The surface this antibody covers lies on a CUB domain of human cubilin. It is a stretch of strands edged by loops, mixing charged and polar side chains with nonpolar ones.

The target sequence: CGGSLPNTPEGNFTSPGYDGVRNYSRNLNCEWTLSNPNQGNSSISIHFEDFYLESHQDCQFDVLEFRVGDADGPLMWRLCGPSKPTLPLVIPYSQVWIHFVTNERVEHIGFHAKYSFT

The starting antibody Fv: VH: EVQLVQSGAEVKKPGSSVKVSCKASGYSLSYAEIHWVRQAPGQGLEWIGEIRIARDKTKYNQKFKDRATLTVDKSTSTAYMELSSLRSEDTAVYYCARTLPLSGGSLDYVWGQGTLVTVSS VL: DIQMTQSPSSVSASVGDRVTITCKASQSVVLFLAWYQQKPGKSPKLLIYKFSNLQSGVPSRFSDSGSGTDFTLTISSLQPEDFATYFCQQMLIPPYTFGGGTKVEIK

The two are predicted to dock like this:
């Protein structure tokens, strides 16, 4: 799982095997990169259709995390738990690194995210 | 409640080293980013570096890269900043700060109380 | 390194005044700028970070504006507890440099 996401004007990505019913697998480690091909004041907008990961106060068990640029960039968000973000997450940069990690326990339906460039 | 408790004030001679500790209570450091910042008396703030514990990565301000070392002891939840070859201009309060995730995925930074390091002959 | 130029270095103001502090970066930091308040003898306190997000427990009289290289912190009606030193910090490219600070003093 992971890889470079298509830089089409719109796209999506999911937890592996997401179908809205089955739970995600244990011990996942997925890394995506997403680049907005537009220059200047490029942004990446991410909206969740569905989101449910294992809860933890520091998202230490299962986590979807976002960093500006690449894996070494500033941390933007760490997401877990049952609460789907209702507003789009906007990264005010042309690139984002996305990381989904799960432990050996407790799975939920995962996530379905859509992205667009603005 | 998350707290970062730093070691006490130190008086050092030029040429020596200091190791400041920063102990977390209430939460694990496993996914923390720990930043170190200093402030000379009456002066502004200067970023020294960061350590990203989950990825075991450090970044240093180039000004300090040859003298500063950032480490973590995970068993005691304690971060360390060591500064060698001390000079009088290294006299400052040294702070640690860590990321703290909030609901909805936003982040805050929790700061330690600061450690005064005085370098004098 | 990205240089952060903060102005003014100090301001004398009265309770109820509107105070404006500016911060200029030597190159674009997009929106990755933080504002801190520091009282004597205390560690800095984060006020605003990323996308003009006001931190929990920070009064709504604090706001920021700007993007790219030019940023402004505004205190709409100064309160007694707001007399402090304020710093900006860019958070895009290490080293994450700070502005020189602005001391807000009672007139």
């Amino acid at each position: 799982c992971g890889g470079s996401l298509p830089n089409t004007p719109e796209g999506n990505f999911t937890s592996p095997g997401y179908d809205g019913v089955r739970n995600y697998s244990r011990n996942l480690n997925c890394e995506w990169t997403l680049s907005n091909p537009n220059q200047g004041n490029s942004s990446i907008s991410i909206h969740f259709e569905d989101f449910y990961l294992e809860s933890h106060q520091d998202c230490q068990f299962d986590v979807l995390e976002f960093r500006v640029g690449d894996a070494d960039g500033p941390l933007m968000w760490r997401l877990c738990g049952p609460s789907k973000p209702t507003l789009p997450l906007v990264i005010p940069y042309s690139q984002v690194w996305i990381h989904f990690v799960t432990n050996e326990r407790v799975e939920h339906i995962g996530f379905h995210a859509k992205y667009s460039f603005t | 409640e998350v707290q970062l408790v730093q070691s006490g004030a130190e008086v050092k001679k030029p040429g020596s080293s200091v190791k400041v500790s920063c102990k977390a209570s209430g939460y694990s450091l496993s996914y923390a980013e720990i930043h170190w910042v200093r402030q000379a008396p009456g002066q502004g703030l200067e970023w020294i570096g960061e350590i990203r514990i989950a990825r075991d990565k450090t970044k240093y301000n180039q000004k300090f890269k040859d003298r500063a070392t950032l480490t973590v002891d995970k068993s005691t939840s304690t971060a360390y900043m060591e500064l060698s070859s001390l000079r009088s201009e290294d006299t400052a309060v040294y702070y640690c700060a860590r990321t703290l995730p909030l609901s909805g995925g936003s982040l805050d930074y929790v700061w330690g109380q600061g450690t005064l390091v005085t370098v004098s002959s | 390194d990205i240089q952060m130029t903060q102005s003014p270095s100090s301001v004398s103001a009265s309770v109820g005044d509107r105070v404006t502090i500016t911060c200029k970066a030597s190159q674009s930091v997009v929106l990755f700028l933080a504002w801190y308040q520091q009282k004597p003898g205390k560690s800095p306190k984060l006020l605003i970070y990323k996308f003009s997000n006001l931190q929990s427990g920070v009064p709504s009289r604090f706001s920021d504006s700007g993007s790219g290289t030019d940023f402004t912190l505004t205190i709409s009606s100064l309160q007694p507890e707001d007399f402090a030193t304020y710093f900006c910090q860019q958070m895009l490219i290490p080293p994450y440099t700070f502005g020189g600070g602005t001391k807000v003093e009672i007139k």

Numbering runs sequentially along each chain. Binder residues always carry VH or VL, and all others are cubilin's. At the start, VH lies over Q57, D58, R67, D72 and R78, while VL covers M76, P92 and Y93. Each trial makes a swap in the template, the best design so far. Structures and binding effects alike are computed, not measured, and may be mistaken.

Q: Is the VH P101→V variant a weaker or stronger partner for cubilin?

A: Stronger, the prediction says, and it becomes the template. Valine keeps this CDR-H3 position against D58 and R78 and adds a backbone hydrogen bond to D58. Proline has no backbone NH to donate, which may explain the gain. Nearby, VH G105 forms a backbone-to-backbone bond with R78.

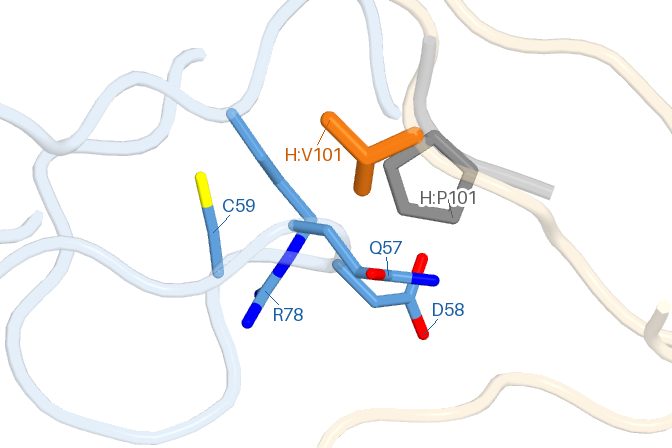
VH P101→V, with the old side chain gray, the new one orange, and cubilin's Q57, D58, C59 and R78 blue. Throughout, dashed lines are the polar contacts of just the one model drawn; the discussion ignores those that don't recur across predictions.

Q: Is binding better after VL F51→A, or not?

A: Not. It is predicted to be worse, so the template stays. The CDR-L2 phenylalanine rests on M76 and P92, whereas alanine makes no lasting contact, and the antibody shifts on the target. A methyl group is probably too small to cover this nonpolar patch.

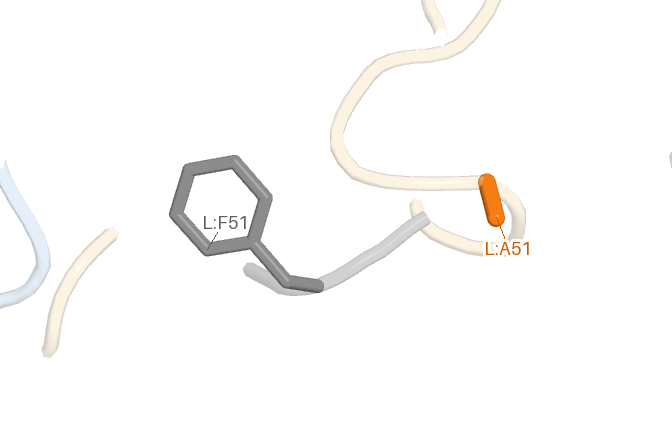
VL F51→A, with the old binder laid onto the new pose.

Q: With VH K59→H, is binding tightened or loosened?

A: Seemingly neither, as modelled, and lysine stays. Both side chains lie against D72 from CDR-H2. Histidine adds a hydrogen bond to it, but an exposed bond competes with water and may be worth little.

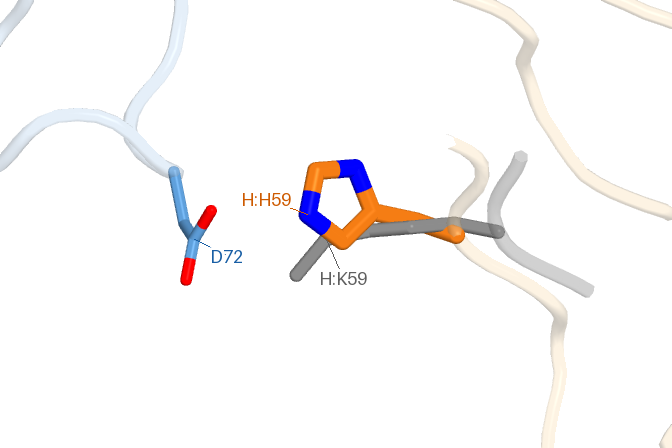
VH K59→H beside cubilin's D72.

Q: How should the VH A54→L variant rank against the template?

A: Above it in predicted binding, so it takes over as the template. Alanine at this CDR-H2 position has no steady partner, while leucine reaches cubilin's H99 and V101 on a strand. The longer nonpolar side chain likely buries surface that was left uncovered.

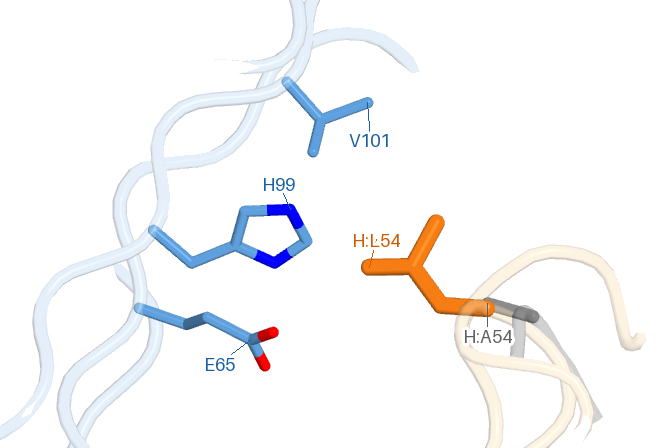
VH A54→L with cubilin's E65, H99 and V101.

Q: What does VH D108→F do to binding strength?

A: Computed strength decreases, and the swap is dropped. Neither residue at this CDR-H3 position holds on to cubilin. Elsewhere, VH Y27 loses its hydrogen bond to Q57 and VH V101 leaves C59. The effect may be indirect, and the contacts do not settle its cause.

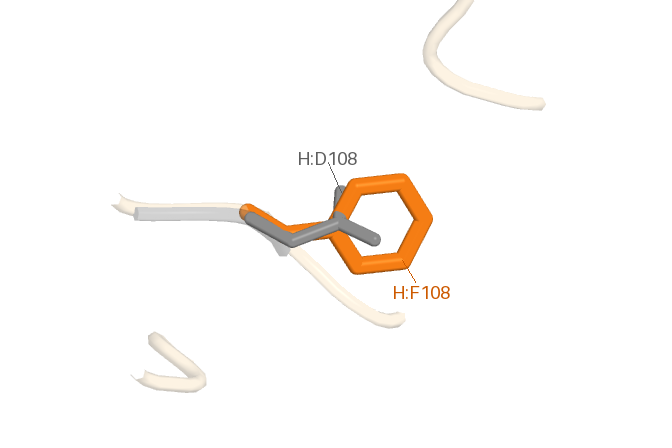
The site of VH D108→F.

Q: Is VH Y27→K likely to make the binder stickier?

A: No, binding is expected to be unchanged, and tyrosine stays. In CDR-H1, it lies along H56, Q57 and D58 and hydrogen-bonds to Q57. Lysine gives up H56 but keeps the rest, suggesting that a long chain with a donor at its tip can stand in for the ring.

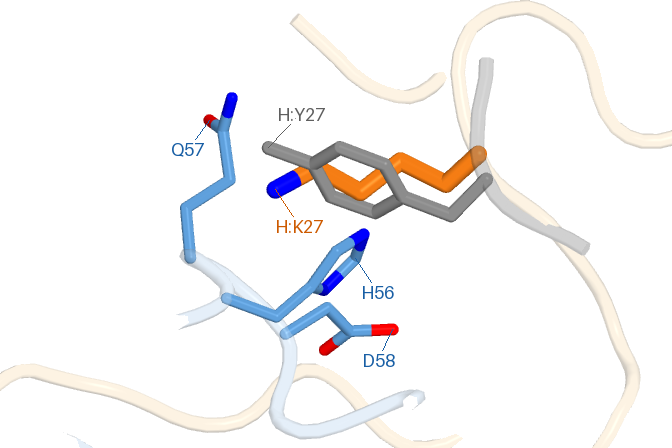
VH Y27→K next to cubilin's H56, Q57 and D58.

Q: Does VL K50→L make a weaker or stronger partner?

A: Weaker, it appears from the prediction, so lysine remains. This CDR-L2 residue trades a hydrogen bond to the L75 backbone for nonpolar contact with P74 and M76. Meanwhile VL F32 loses M76, and VL F51 loses M76 and P92. Leucine may be displacing neighbours that cover the patch better.

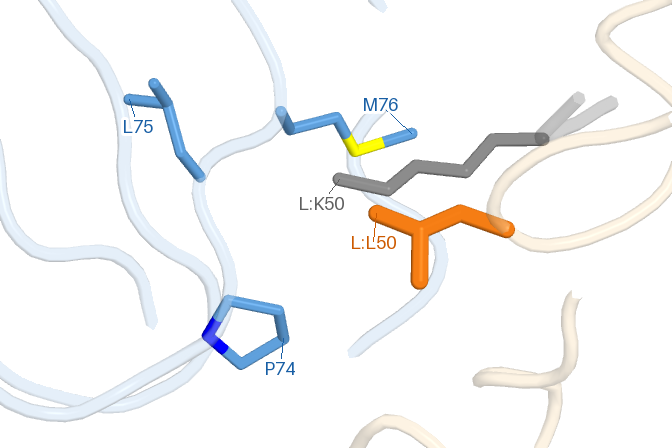
VL K50→L with cubilin's P74, L75 and M76.

Q: Now that the template carries VH L54, is binding better after VH K59→H, or not?

A: Not better; it is predicted to be unchanged, and lysine again stays. Here lysine touches D72 and bonds to its backbone, while histidine only grazes it. Having gained a bond in one setting and lost one in another, this swap suggests that little depends on either.

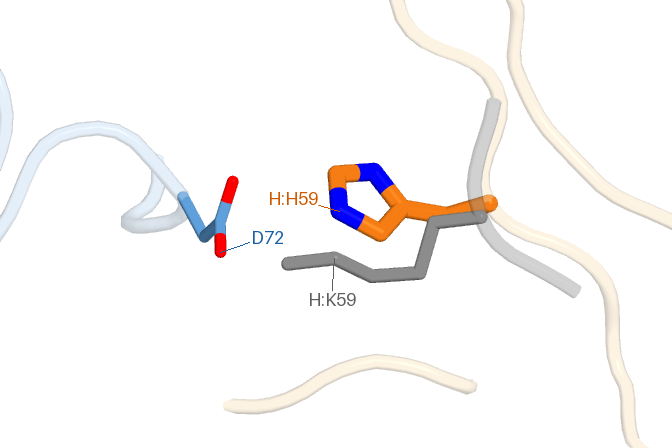
VH K59→H in the VH L54 template, near cubilin's D72.

Q: With VH G105→E, is binding tightened or loosened?

A: Greatly loosened, by the look of the prediction, and the swap is discarded. Glycine in CDR-H3 pairs its backbone with that of R78. Glutamate loses that bond and merely brushes W77, while VH Y27 comes away from Q57 and D58. Either bulk or charge could be responsible.

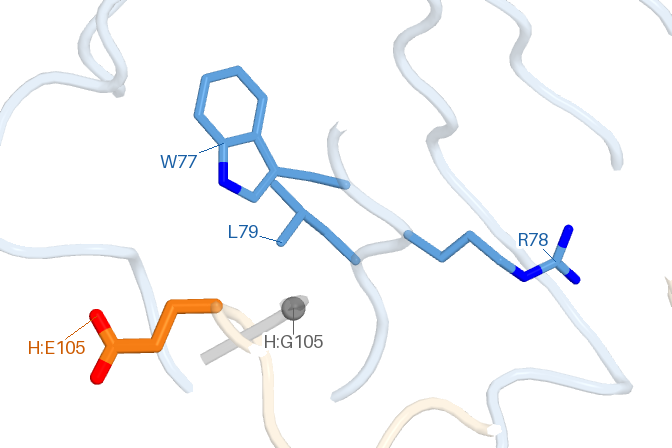
VH G105→E with cubilin's W77, R78 and L79.

Q: Where should VH G105→S rank against the template?

A: Far below it in predicted binding, so glycine stays. Serine is small and neutral, yet it too loses the R78 bond, only skimming W77, R78 and L79, and VH Y27 again lets go. Charge alone cannot explain both results. The backbone pairing probably needs a close approach or a loop shape that glycine allows.

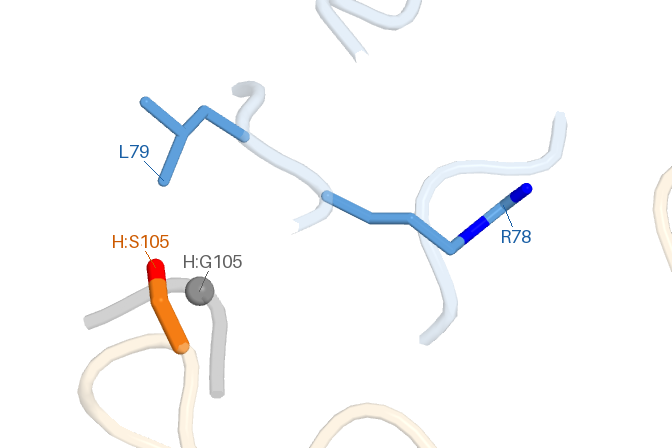
VH G105→S near cubilin's R78 and L79.

Q: What is the impact of VL L31→M on binding strength?

A: Modelled strength is unaffected, and the template keeps leucine. Both residues sit against P92 from CDR-L1. One medium-sized nonpolar side chain seems to serve the proline ring as well as the other.

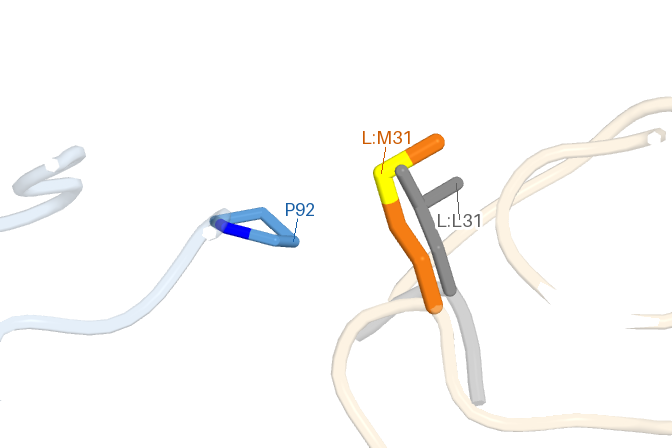
VL L31→M beside cubilin's P92.

Q: Is VH Y31→N likely to make the antibody stickier toward cubilin?

A: No, the prediction is about the same, and tyrosine remains. Asparagine gives up this CDR-H1 ring's contacts with F61 and V63 but bonds to the C59 backbone. The position's own backbone bonds to Q60 and R78 survive, and they may matter more than its side chain.

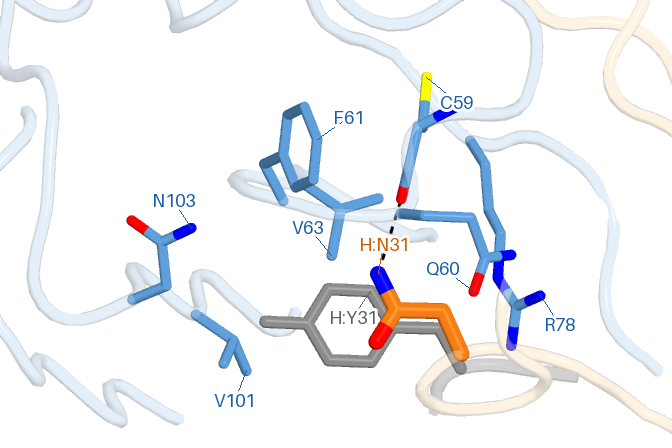
VH Y31→N among cubilin residues including C59, Q60, F61, V63 and R78.

Q: Is the VL K50→E variant a weaker or stronger partner?

A: Apparently neither, as computed, so it is not kept. Glutamate loses the bond to the L75 backbone and hardly meets L75 or M76. Neither that bond nor the positive charge looks essential, which supports the idea that leucine's cost here came from disturbing its neighbours.

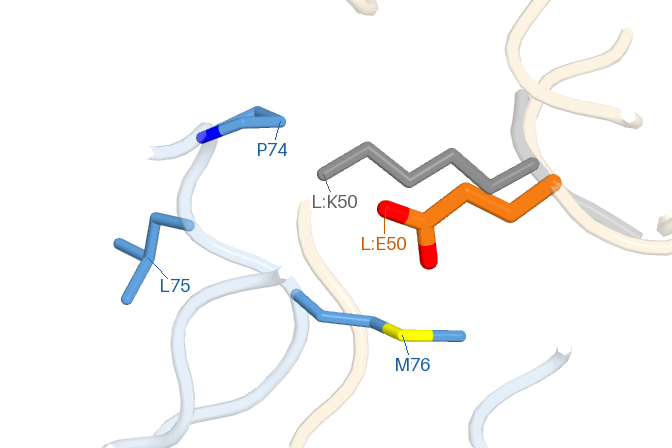
VL K50→E with cubilin's P74, L75 and M76.

Q: Is binding better after VL F32→M, or not?

A: Not. It is modelled as worse, and phenylalanine stays. The CDR-L1 ring spans V68, M76 and P92, while methionine holds only V68. VH CDR-H1 also loses some of its bonds to Q60. Being nonpolar seems insufficient here, and a broad, rigid ring probably fits the patch better than a flexible chain.

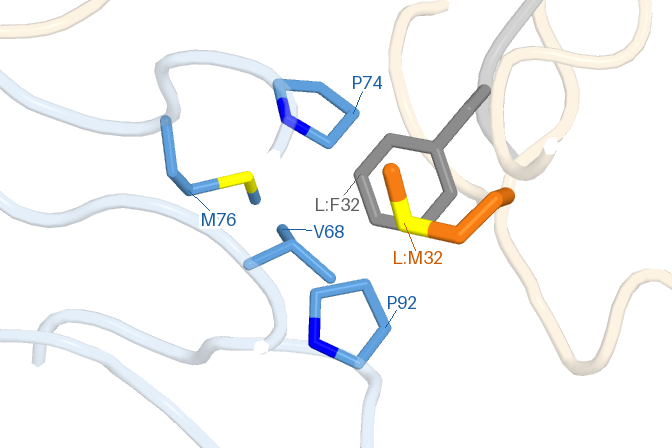
VL F32→M with cubilin's V68, P74, M76 and P92.

Q: Does VH L100→K tighten binding or loosen it?

A: Seemingly neither, in the prediction, and leucine is retained. A positive charge near D58 might promise a salt bridge, but lysine at this CDR-H3 position makes only the same glancing contact as leucine.

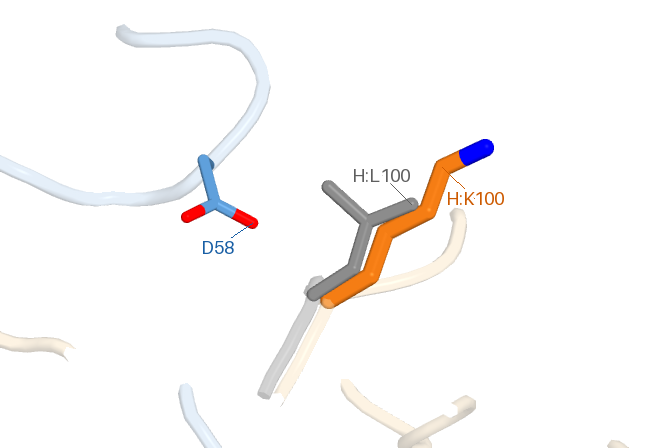
VH L100→K near cubilin's D58.

Q: How should VH L100→R rank against the template?

A: Level with it in computed binding, so the template stands. Arginine also scarcely reaches D58. Opposite charges presumably need a suitable geometry as well as proximity before they help.

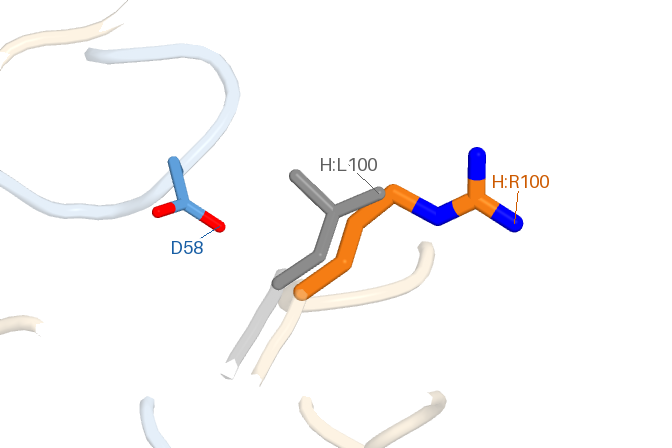
VH L100→R near cubilin's D58.

Q: How does VH R52→I affect binding strength?

A: Predicted strength increases, and this is the new template. The CDR-H2 arginine bonds to the backbones of A71, D72 and G73, but it also puts a positive charge against R67. Isoleucine forfeits those bonds and stays against R67 without the repulsion. VH R55 now bonds to the A71 backbone and forms a salt bridge with D72 in place of one with E31. Charge relief and this rearrangement plausibly outweigh the lost bonds.

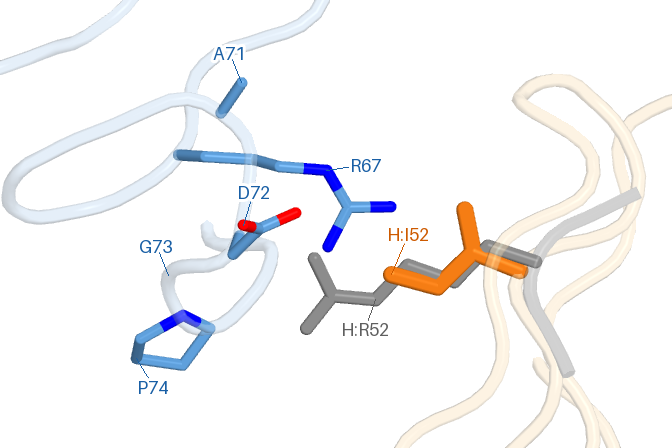
VH R52→I with cubilin's R67, A71, D72, G73 and P74.

Q: Is VH V101→Y likely to make the binder stickier?

A: No, it is expected to be far less sticky, and valine stays. Tyrosine keeps valine's contacts with D58, C59 and R78, leans on W77, and bonds to the backbones of W77 and R78. Yet VH Y27 loses Q57 and D58. The local contacts do not explain so large a drop; perhaps fitting the ring strains the surrounding loops.

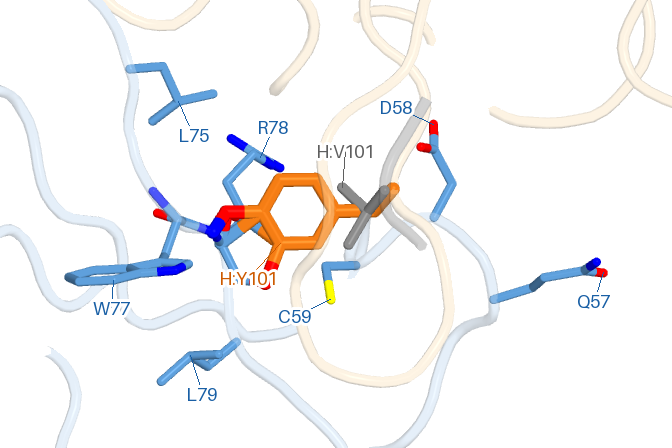
VH V101→Y among cubilin residues including Q57, D58, C59, W77 and R78.

Q: Is the VL N53→S variant a weaker or stronger partner for cubilin?

A: Apparently neither, by prediction, and the template is unchanged. Neither small polar residue engages the target steadily from this CDR-L2 position, so there is probably little to gain or lose.

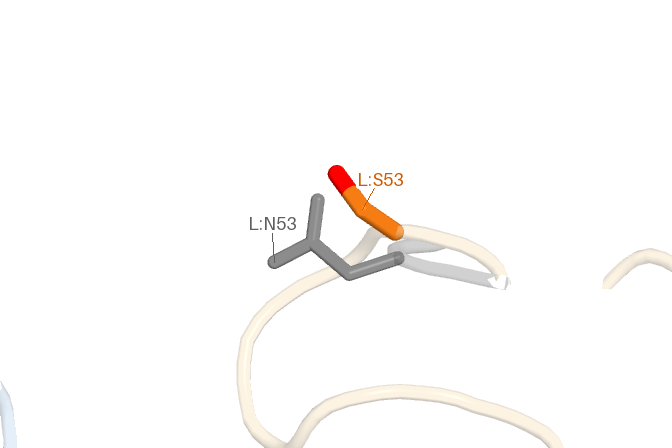
The site of VL N53→S.

The best design overall carries VH P101→V, VH A54→L and VH R52→I. It is predicted to bind far better than the start, and its interface is modelled with confidence.

Its sequence: VH: EVQLVQSGAEVKKPGSSVKVSCKASGYSLSYAEIHWVRQAPGQGLEWIGEIIILRDKTKYNQKFKDRATLTVDKSTSTAYMELSSLRSEDTAVYYCARTLVLSGGSLDYVWGQGTLVTVSS VL: DIQMTQSPSSVSASVGDRVTITCKASQSVVLFLAWYQQKPGKSPKLLIYKFSNLQSGVPSRFSDSGSGTDFTLTISSLQPEDFATYFCQQMLIPPYTFGGGTKVEIK

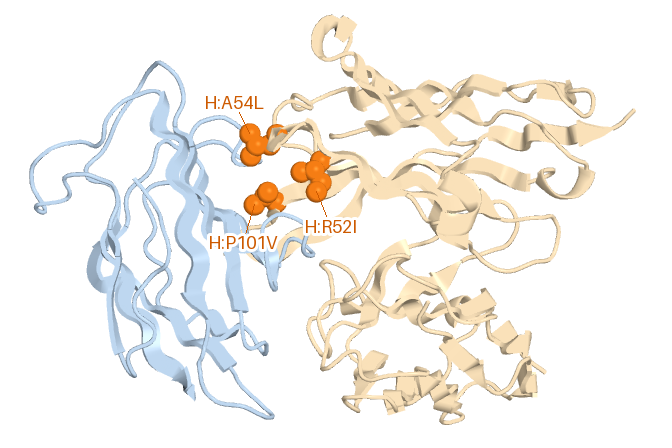
The final complex, with cubilin pale blue, the antibody pale orange, and the side chains that differ from the start as orange spheres.

So what does this face of cubilin want? In CDR-H3, the predictions favor backbone hydrogen bonds to D58 and R78, made by a compact residue with a free NH at VH 101, such as valine, and by glycine at VH 105. In CDR-H2, they favor a nonpolar side chain at VH 54 long enough to reach cubilin's H99 and V101, and an uncharged, nonpolar one at VH 52 beside R67. Around these, the final model pairs VH E33 with R67, VH R55 with D72 and VH R98 with D58, though no trial tests those salt bridges directly.

On the VL side, the predictions favor aromatic rings at VL 32 and VL 51, near the nonpolar patch of V68, M76 and P92, although VL F51 is not a steady contact in the final model. VH 27, VH 31, VH 59, VH 100, VL 31 and VL 53 tolerate the swaps tried without benefiting.

Above all, the predictions argue against a side chain at VH 105 or a bulky ring at VH 101. They also disfavor a positive charge facing R67, giving up either VL ring, leucine at VL 50 and phenylalanine at VH 108. An added contact seems to help only when the rest of the interface can accommodate it.